Side-chain replacements in a minibinder against peptidyl-prolyl cis-trans isomerase

The target was a peptidyl-prolyl cis-trans isomerase, represented by the sequence: MYFKTTKGNFVLRLFGKEAPLHTINMVTLAKTGFYNGLIFHRVVPGFVVQGGDPRGDGWGTGGIVLPDELNTVQYKEGIVGMPLAGKDTGGCQFFITLSPQPRLDYKYTVFGEVNQGMSVIEKLEIGDSIIKTIVIE

The starting minibinder had the sequence: MSREEIEFADRVADELTAELRRTMPNASDVEILRSLYKKLEGFPFESPRAQVFAASLVLRALWGQ

Predicted starting complex, target first:
């Protein structure tokens, strides 16, 4: 999945076997242009960047509520995870780790990884936006 | 979302919930989600947010019970 952003481009590979519901959801949102114009509303150096909130403030749910798809993939640098407000509350948001985060292991669904453009992700600041998403099947 | 978008999404969600319960009573969560999003493409939502809101209502009805 290709992301064009205000800091450059990056590519995510989604884990359809480990997290099929999360993969289907993100692919569908991307194909419809749901992410276009949305910002990275949370950037914590050395921890994560987070985006995909239609409100832009971290409180937008998109309304979607996915069951957790916890798996054994560990949080290294460049792992895509689902932010939660409790069990089975995954929605339209996502985060990307900037470093290994073992405290997140087995607690938040891992559903992808950065395939290309980790250097772009490292430059993201609060307010940077997703210009366009392109799904490569 | 406008009141009109919410009311349309509610009506679509009620229709699709009933249809999915009738036609896919034993389907996996993956099969349900794929079918739901495909069916939602056939409705004239004003925005992706309205479409996602309708999807959420259906999933809440099917998976929250």
């Amino acid at each position: 999945m290709y992301f064009k952003t205000t800091k450059g481009n990056f590519v995510l590979r989604l884990f359809g076997k480990e997290a099929p519901l999360h993969t289907i959801n993100m692919v569908t949102l991307a194909k419809t242009g749901f992410y276009n114009g949305l910002i990275f509303h949370r950037v914590v150096p050395g921890f994560v960047v987070q985006g995909g909130d239609p409100r832009g403030d971290g409180w937008g749910t998109g309304g979607i509520v996915l069951p957790d798809e916890l798996n054994t993939v560990q949080y290294k640098e460049g792992i895509v995870g689902m932010p939660l407000a409790g069990k089975d509350t995954g929605g339209c948001q996502f985060f990307i780790t900037l470093s290994p985060q073992p405290r997140l292991d087995y607690k938040y669904t891992v559903f992808g990884e950065v395939n290309q453009g980790m250097s772009v992700i490292e430059k993201l600041e609060i307010g940077d936006s997703i210009i366009k998403t392109i799904v490569i099947e | 979302m406008s009141r009109e978008e919410i009311e349309f999404a509610d009506r679509v969600a009620d229709e699709l919930t009933a249809e999915l319960r009738r036609t896919m009573p034993n389907a996996s969560d993956v099969e349900i989600l794929r079918s739901l999003y495909k069916k939602l493409e056939g409705f004239p939502f004003e925005s992706p947010r309205a479409q996602v809101f309708a999807a959420s209502l259906v999933l809440r009805a099917l998976w929250g019970q």

Every structure and binding outcome described here was predicted computationally, and none was measured.

1. With N to D at position 26, D to N at position 29 and V to A at position 52, the binder was predicted to bind more tightly than the starting sequence. In its third helix, V52 had lain against target L29, F34, G62 and I64, whereas alanine reached only F34. Binder position 29, in the second helix, lost its charge but stayed against target L21, and loop position 26 had no lasting contact in either form. Relief of crowding or removal of a charge beside leucine may have helped, although the effects could not be separated. This design became the baseline.

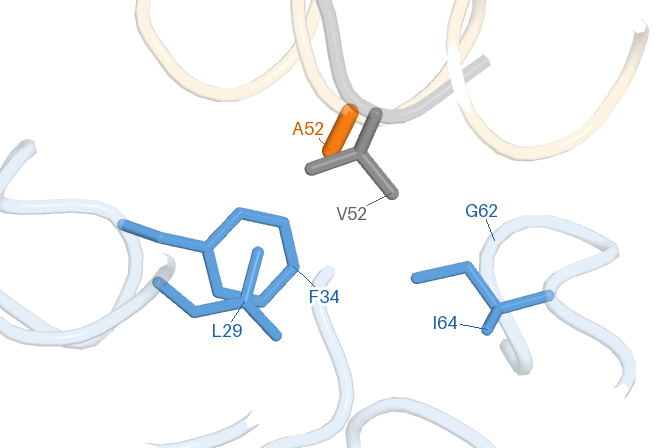
V to A at binder position 52, with the old side chain in gray, the new one in orange and target L29, F34, G62 and I64 in blue. In every panel, a dashed line is a polar contact in that particular model; the description keeps to bonds found in a majority of the models.

2. The replacement of L to I at position 62 gave a binder predicted to be on par with the baseline. Neither isomer made steady contact with the target from this third-helix site, which probably explained the indifference to branching. The replacement was not kept.

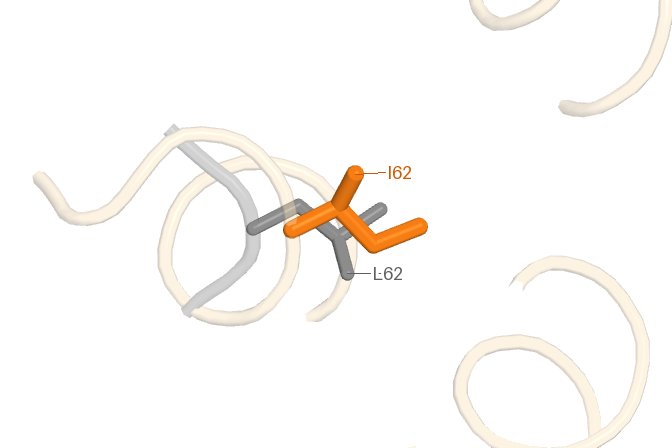
L to I at binder position 62, with no target residue near enough to be drawn.

3. In the design with N to W at position 29, the predicted interaction was greatly weakened. Asparagine had rested against target L21, but with tryptophan the binder could not be placed reliably. As this was the only replacement, the bulky indole ring appeared ill suited to the site. The baseline was retained.

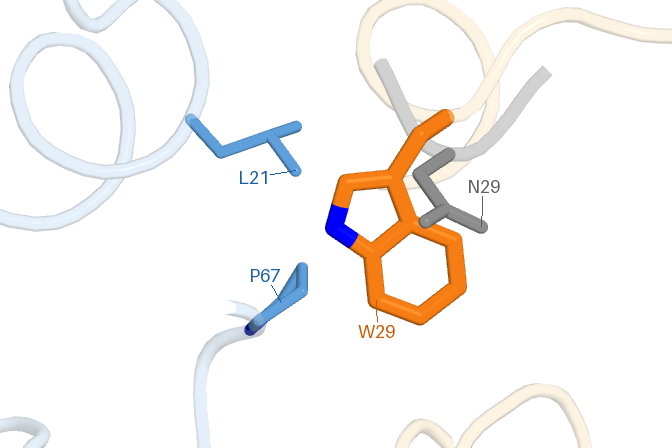
N to W at binder position 29, shown with target L21 and P67.

4. Following N to F at position 29 and V to Y at position 30, the modelled complex was far less stable than the baseline. Binder N29 had met target L21, and binder V30 had met P20 and L21. No dependable arrangement emerged with the aromatic pair, perhaps because the rings were too large for this close approach between helices. Both were discarded.

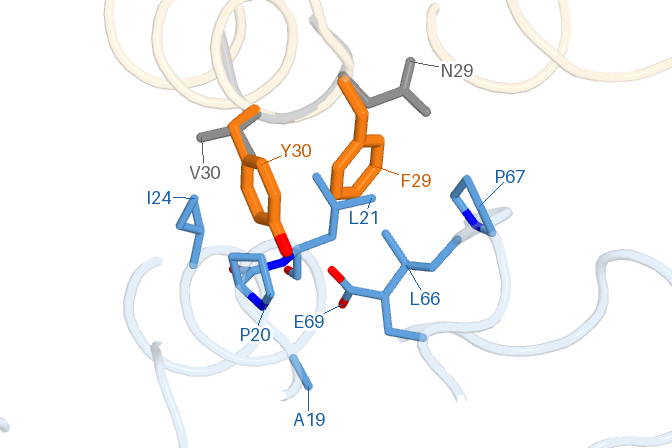
N to F at position 29 and V to Y at position 30, overlaid on the earlier pose beside target A19, P20, L21, I24, L66, P67 and E69.

5. For A to T at position 52 together with R to E at position 60, predicted binding deteriorated sharply. In the baseline, binder A52 contacted target F34 and binder R60 only grazed G63 and V65; the new design had no well-defined position on the target. Either a branched, polar threonine beside the phenyl ring or the charge reversal could have been responsible, and neither was kept.

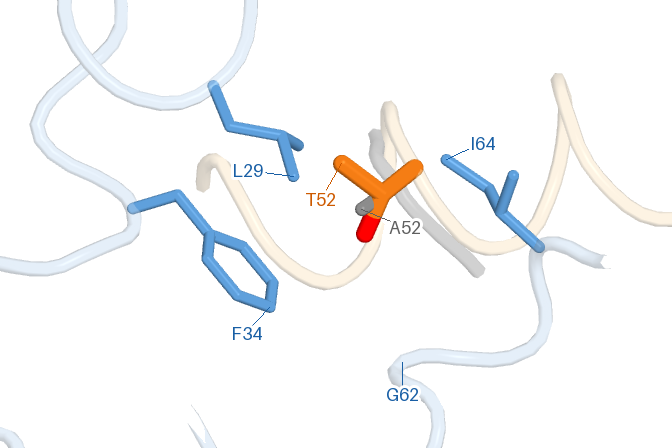
A to T at binder position 52, shown with target L29, F34, G62 and I64.

6. With L to I at position 33, P to L at position 48 and A to V at position 52, the binder was predicted to bind much less tightly. Its L33 had lain against target L21 and I24, its P48 against T32, G33 and F34, and its A52 against F34. The new contacts could not be assigned with confidence. All the side chains remained nonpolar, suggesting that shape or backbone preference mattered beyond hydrophobicity. The baseline stood.

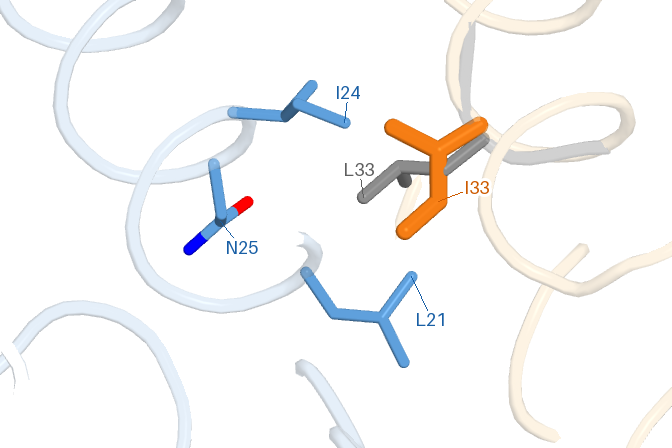
L to I at binder position 33, overlaid on the earlier pose beside target L21, I24 and N25.

7. Combining N to V at position 29, V to L at position 30 and P to G at position 48 gave a binder predicted to be far looser than the baseline. The earlier contacts with target P20 and L21, and with T32 to F34, gave way to an uncertain placement. Glycine would remove the proline ring and loosen the start of the third helix, but its share of the loss was not isolated. The design was set aside.

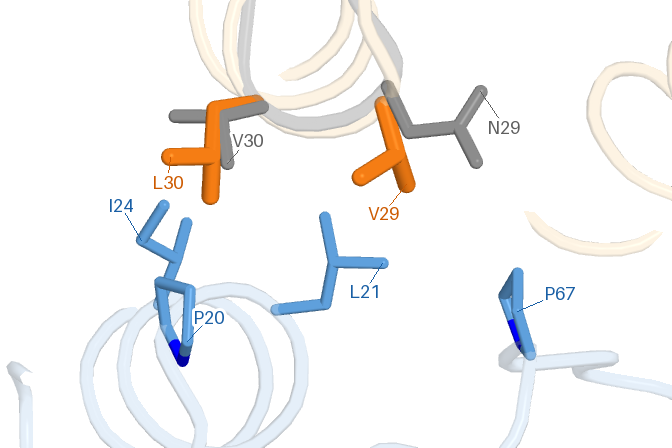
N to V at position 29 and V to L at position 30, overlaid on the earlier pose beside target P20, L21, I24 and P67.

8. In the design with N to T at position 29, P to L at position 48 and S to N at position 56, the computed interaction was severely weakened. Binder S56 had sat against target G63 and I64, where a longer side chain might lack room, but no trustworthy complex was available to confirm this. Each design lacking binder P48 had fared badly, though always with other replacements present. The baseline was unchanged.

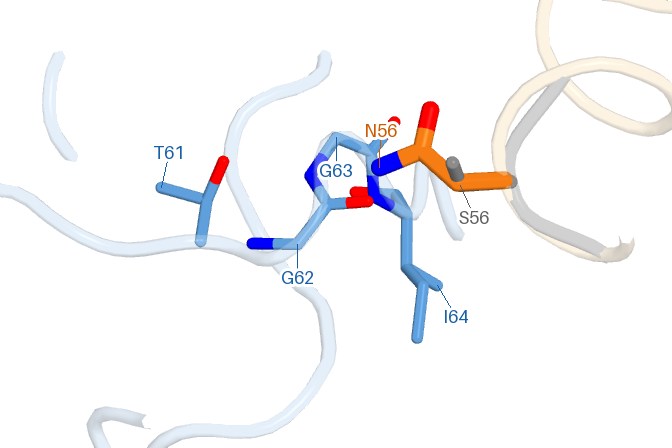
S to N at binder position 56, overlaid on the earlier pose beside target T61, G62, G63 and I64.

9. Following Q to F at position 51, the modelled complex was more stable. Glutamine at this third-helix site had only brushed target T32, whereas phenylalanine lay against both T28 and T32. Binder Y37 also gained a contact with target I24. Threonine carries a methyl group as well as a hydroxyl, and the ring probably covered the nonpolar surface offered by these successive turns of the target helix. This design became the baseline.

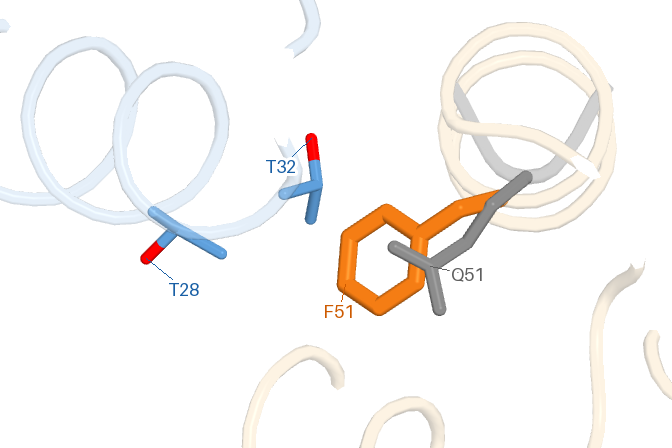
Q to F at binder position 51, shown with target T28 and T32.

10. For A to V at position 52 with L to Y at position 59, predicted binding fell far below the baseline. Binder A52 had contacted target F34 and binder L59 had skimmed I64, but the new design found no reliable orientation. Valine had been compatible with a defined interface in the starting sequence, so the bulky tyrosine or the changed surroundings may have contributed. Neither replacement was carried forward.

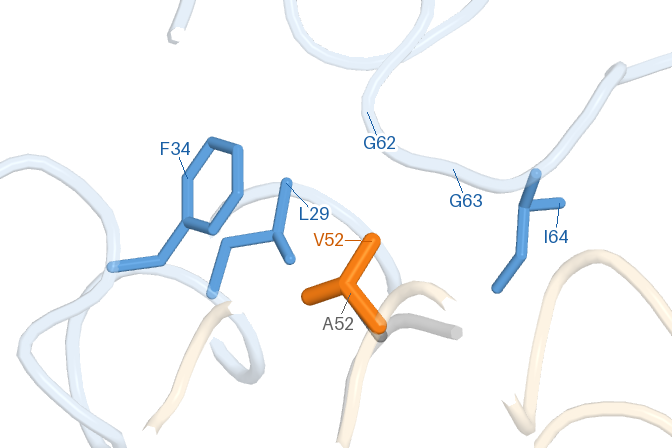
A to V at binder position 52, shown with target L29, F34, G62, G63 and I64.

11. With A to G at position 27 and F to Q at position 51, the binder was predicted to bind less tightly. The restored glutamine lost target T28 and scarcely reached T32, while binder Y37 lost its contact with target I24. Loop position 27 made no lasting contact either way. Although glycine might have added flexibility, the result mirrored design 9 and supported the value of F51, which was retained.

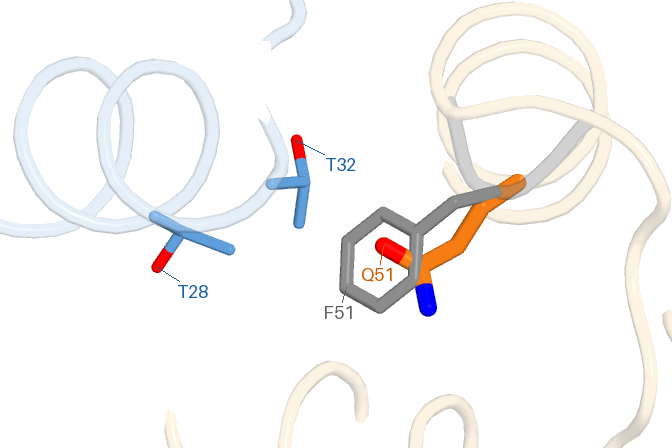
F to Q at binder position 51, shown with target T28 and T32.

12. Combining R to H at position 49, A to Q at position 52 and S to N at position 56 gave a binder expected to be much looser than the baseline. Position 49 exchanged target P54 for F34 and W59, position 52 added L29 and W59 to F34, and position 56 kept I64 but lost G63. Wider contact at position 52 thus came with no overall benefit, possibly because a polar amide was confined among hydrophobic side chains. The design was rejected.

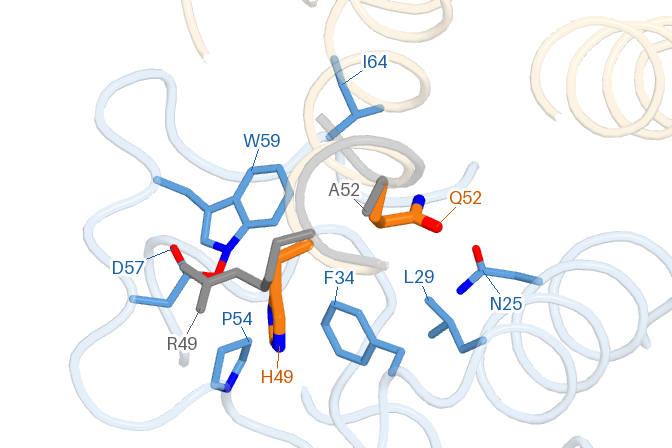
R to H at position 49 and A to Q at position 52, shown with target N25, L29, F34, P54, D57, W59 and I64.

13. In the design with R to Q at position 34 and E to I at position 41, both in the second helix, the predicted interaction was weakened. Glutamine still met target I24, as arginine had, while isoleucine lost the marginal contact of glutamate with target T28. The longer aliphatic stretch of arginine may have covered I24 better, although either replacement could have caused the decline. The baseline was kept.

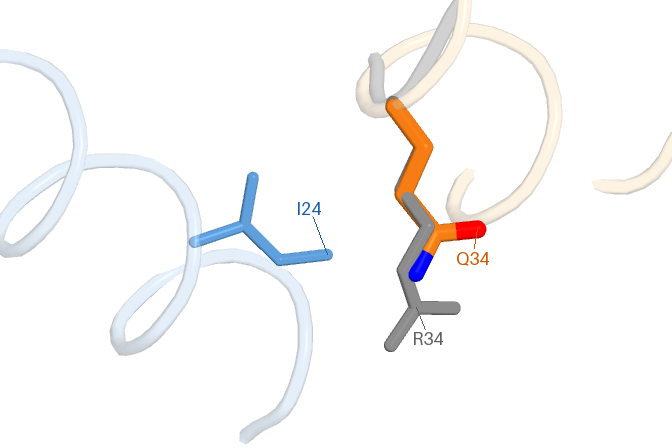
R to Q at binder position 34, shown with target I24.

14. Following D to E at position 10, the complex was predicted to be more stable. This first-helix residue had no steady contact with the target before or after, so the interface did not explain the gain. Glutamate generally favors helices more than aspartate does and may have steadied the binder's fold. The replacement entered the baseline.

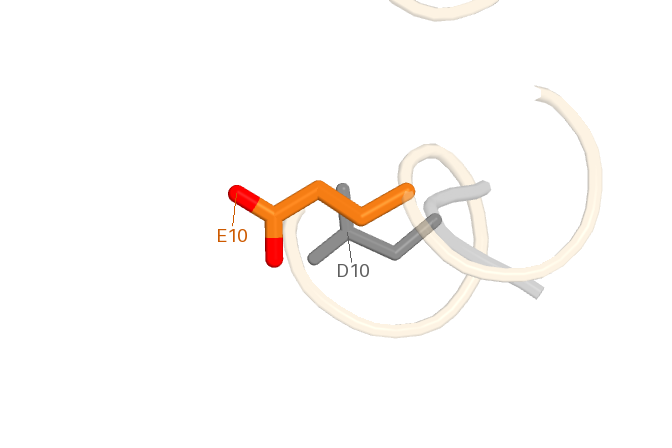
D to E at binder position 10, with no target residue close enough to show.

15. For I to E at position 6, predicted binding held roughly steady. Neither side chain engaged the target, and this first-helix site apparently tolerated a charge in place of a hydrophobic group. The baseline kept its isoleucine.

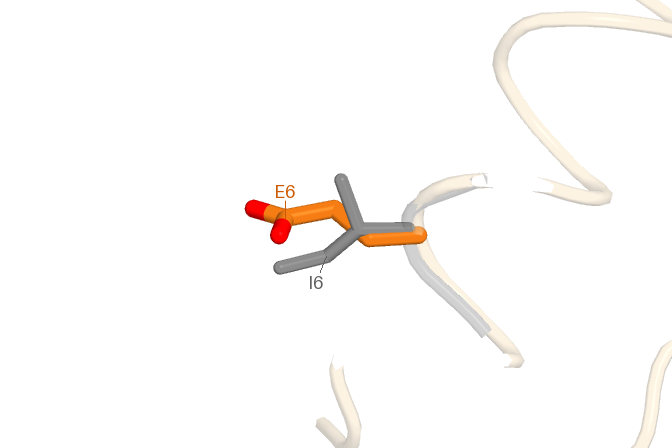
I to E at binder position 6, with no target residue within drawing range.

16. With R to Q at position 34 and E to L at position 46, the binder was predicted to bind less tightly. Glutamine again preserved the contact with target I24, and loop position 46 made no steady contact, leaving no evident cause at the interface. The recurrence of Q34 in a weaker design suggested a preference for arginine, though it was never tested alone. Both replacements were dropped.

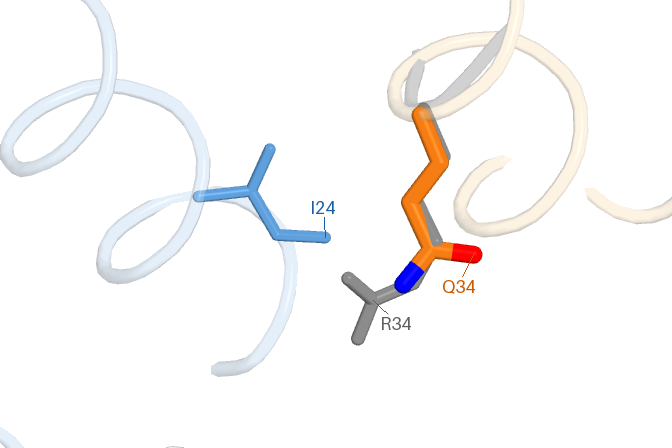
R to Q at binder position 34, beside target I24.

17. Combining I to E at position 6, E to R at position 15 and L to I at position 62 gave a binder predicted to be about level with the baseline. None of these positions engaged the target steadily. Binder W63 gained a contact with target L66, but without a discernible advantage, and the baseline remained.

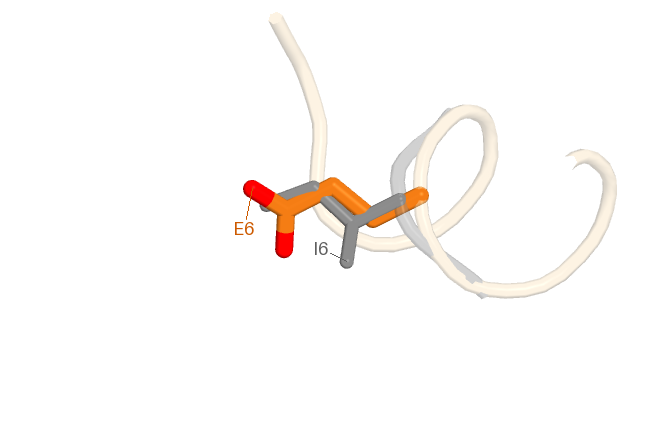
I to E at binder position 6, with no target residue near enough to appear.

18. In the design with E to L at position 41 and F to Y at position 43, the predicted interaction was strengthened. Binder E41 had no steady contact in this baseline, whereas leucine settled against target T28; loop position 43 made no lasting contact in either form. Nonpolar packing on the threonine was a plausible cause, although the tyrosine could not be excluded. Isoleucine had not made that contact in design 13, so side-chain shape may have mattered. Both replacements were carried forward.

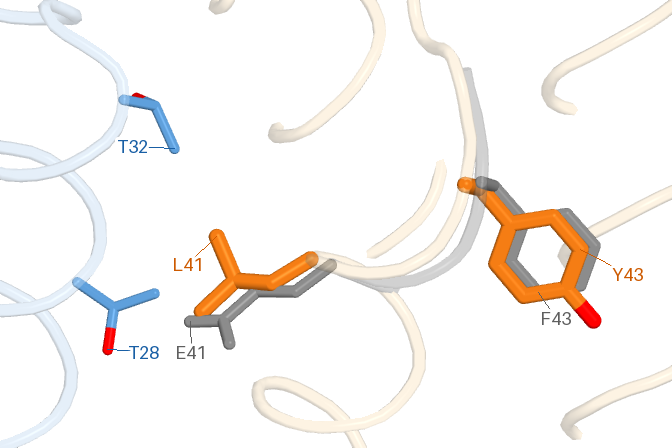
E to L at position 41 and F to Y at position 43, shown with target T28 and T32.

Design 18 was the best overall and was predicted to bind far better than the starting minibinder. It carried E10, D26, N29, L41, Y43, F51 and A52, in the sequence: MSREEIEFAERVADELTAELRRTMPDASNVEILRSLYKKLLGYPFESPRAFAFAASLVLRALWGQ

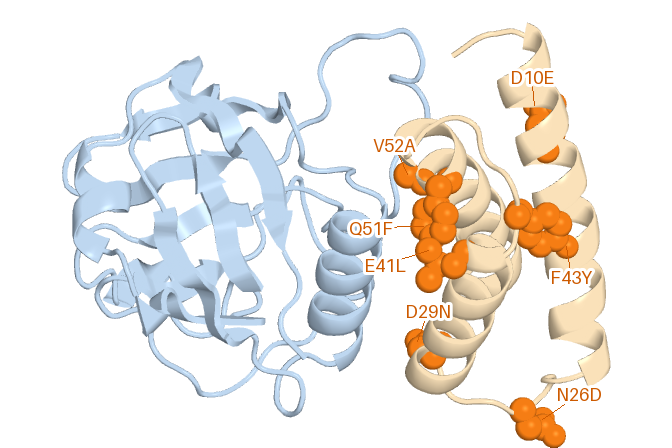
The whole final complex, with the target in pale blue, the binder in pale orange and the side chains that differ from the start as orange spheres.

Taken together, the predictions favored a largely nonpolar interface carried by the binder's second and third helices. In the second, compact N29 and V30 lay against the target's P20 and L21 patch, L33 covered target L21 and I24, and the long R34 side chain also met I24. Binder Y37 hydrogen-bonded to target N25 while contacting I24 and T28. The target's threonines appeared to reward hydrophobic cover, most clearly from binder F51, which finally spanned target T28, L29 and T32, and probably also from binder L41.

Elsewhere in the third helix, the predictions favored small side chains: P48 against target T32 to F34, A52 against F34, A55 against I64, and S56 against G63 and I64. Binder R49 met target P54, binder W63 lay against L21 and P67, and the binder's terminal Q65 reached V65. Away from the interface, glutamate was preferred to aspartate at binder position 10. The clearest thing to avoid was tryptophan at binder position 29. On the weaker evidence of combined replacements, the predictions also argued against enlarging binder positions 30, 52, 56 or 59 and against giving up R34 or P48.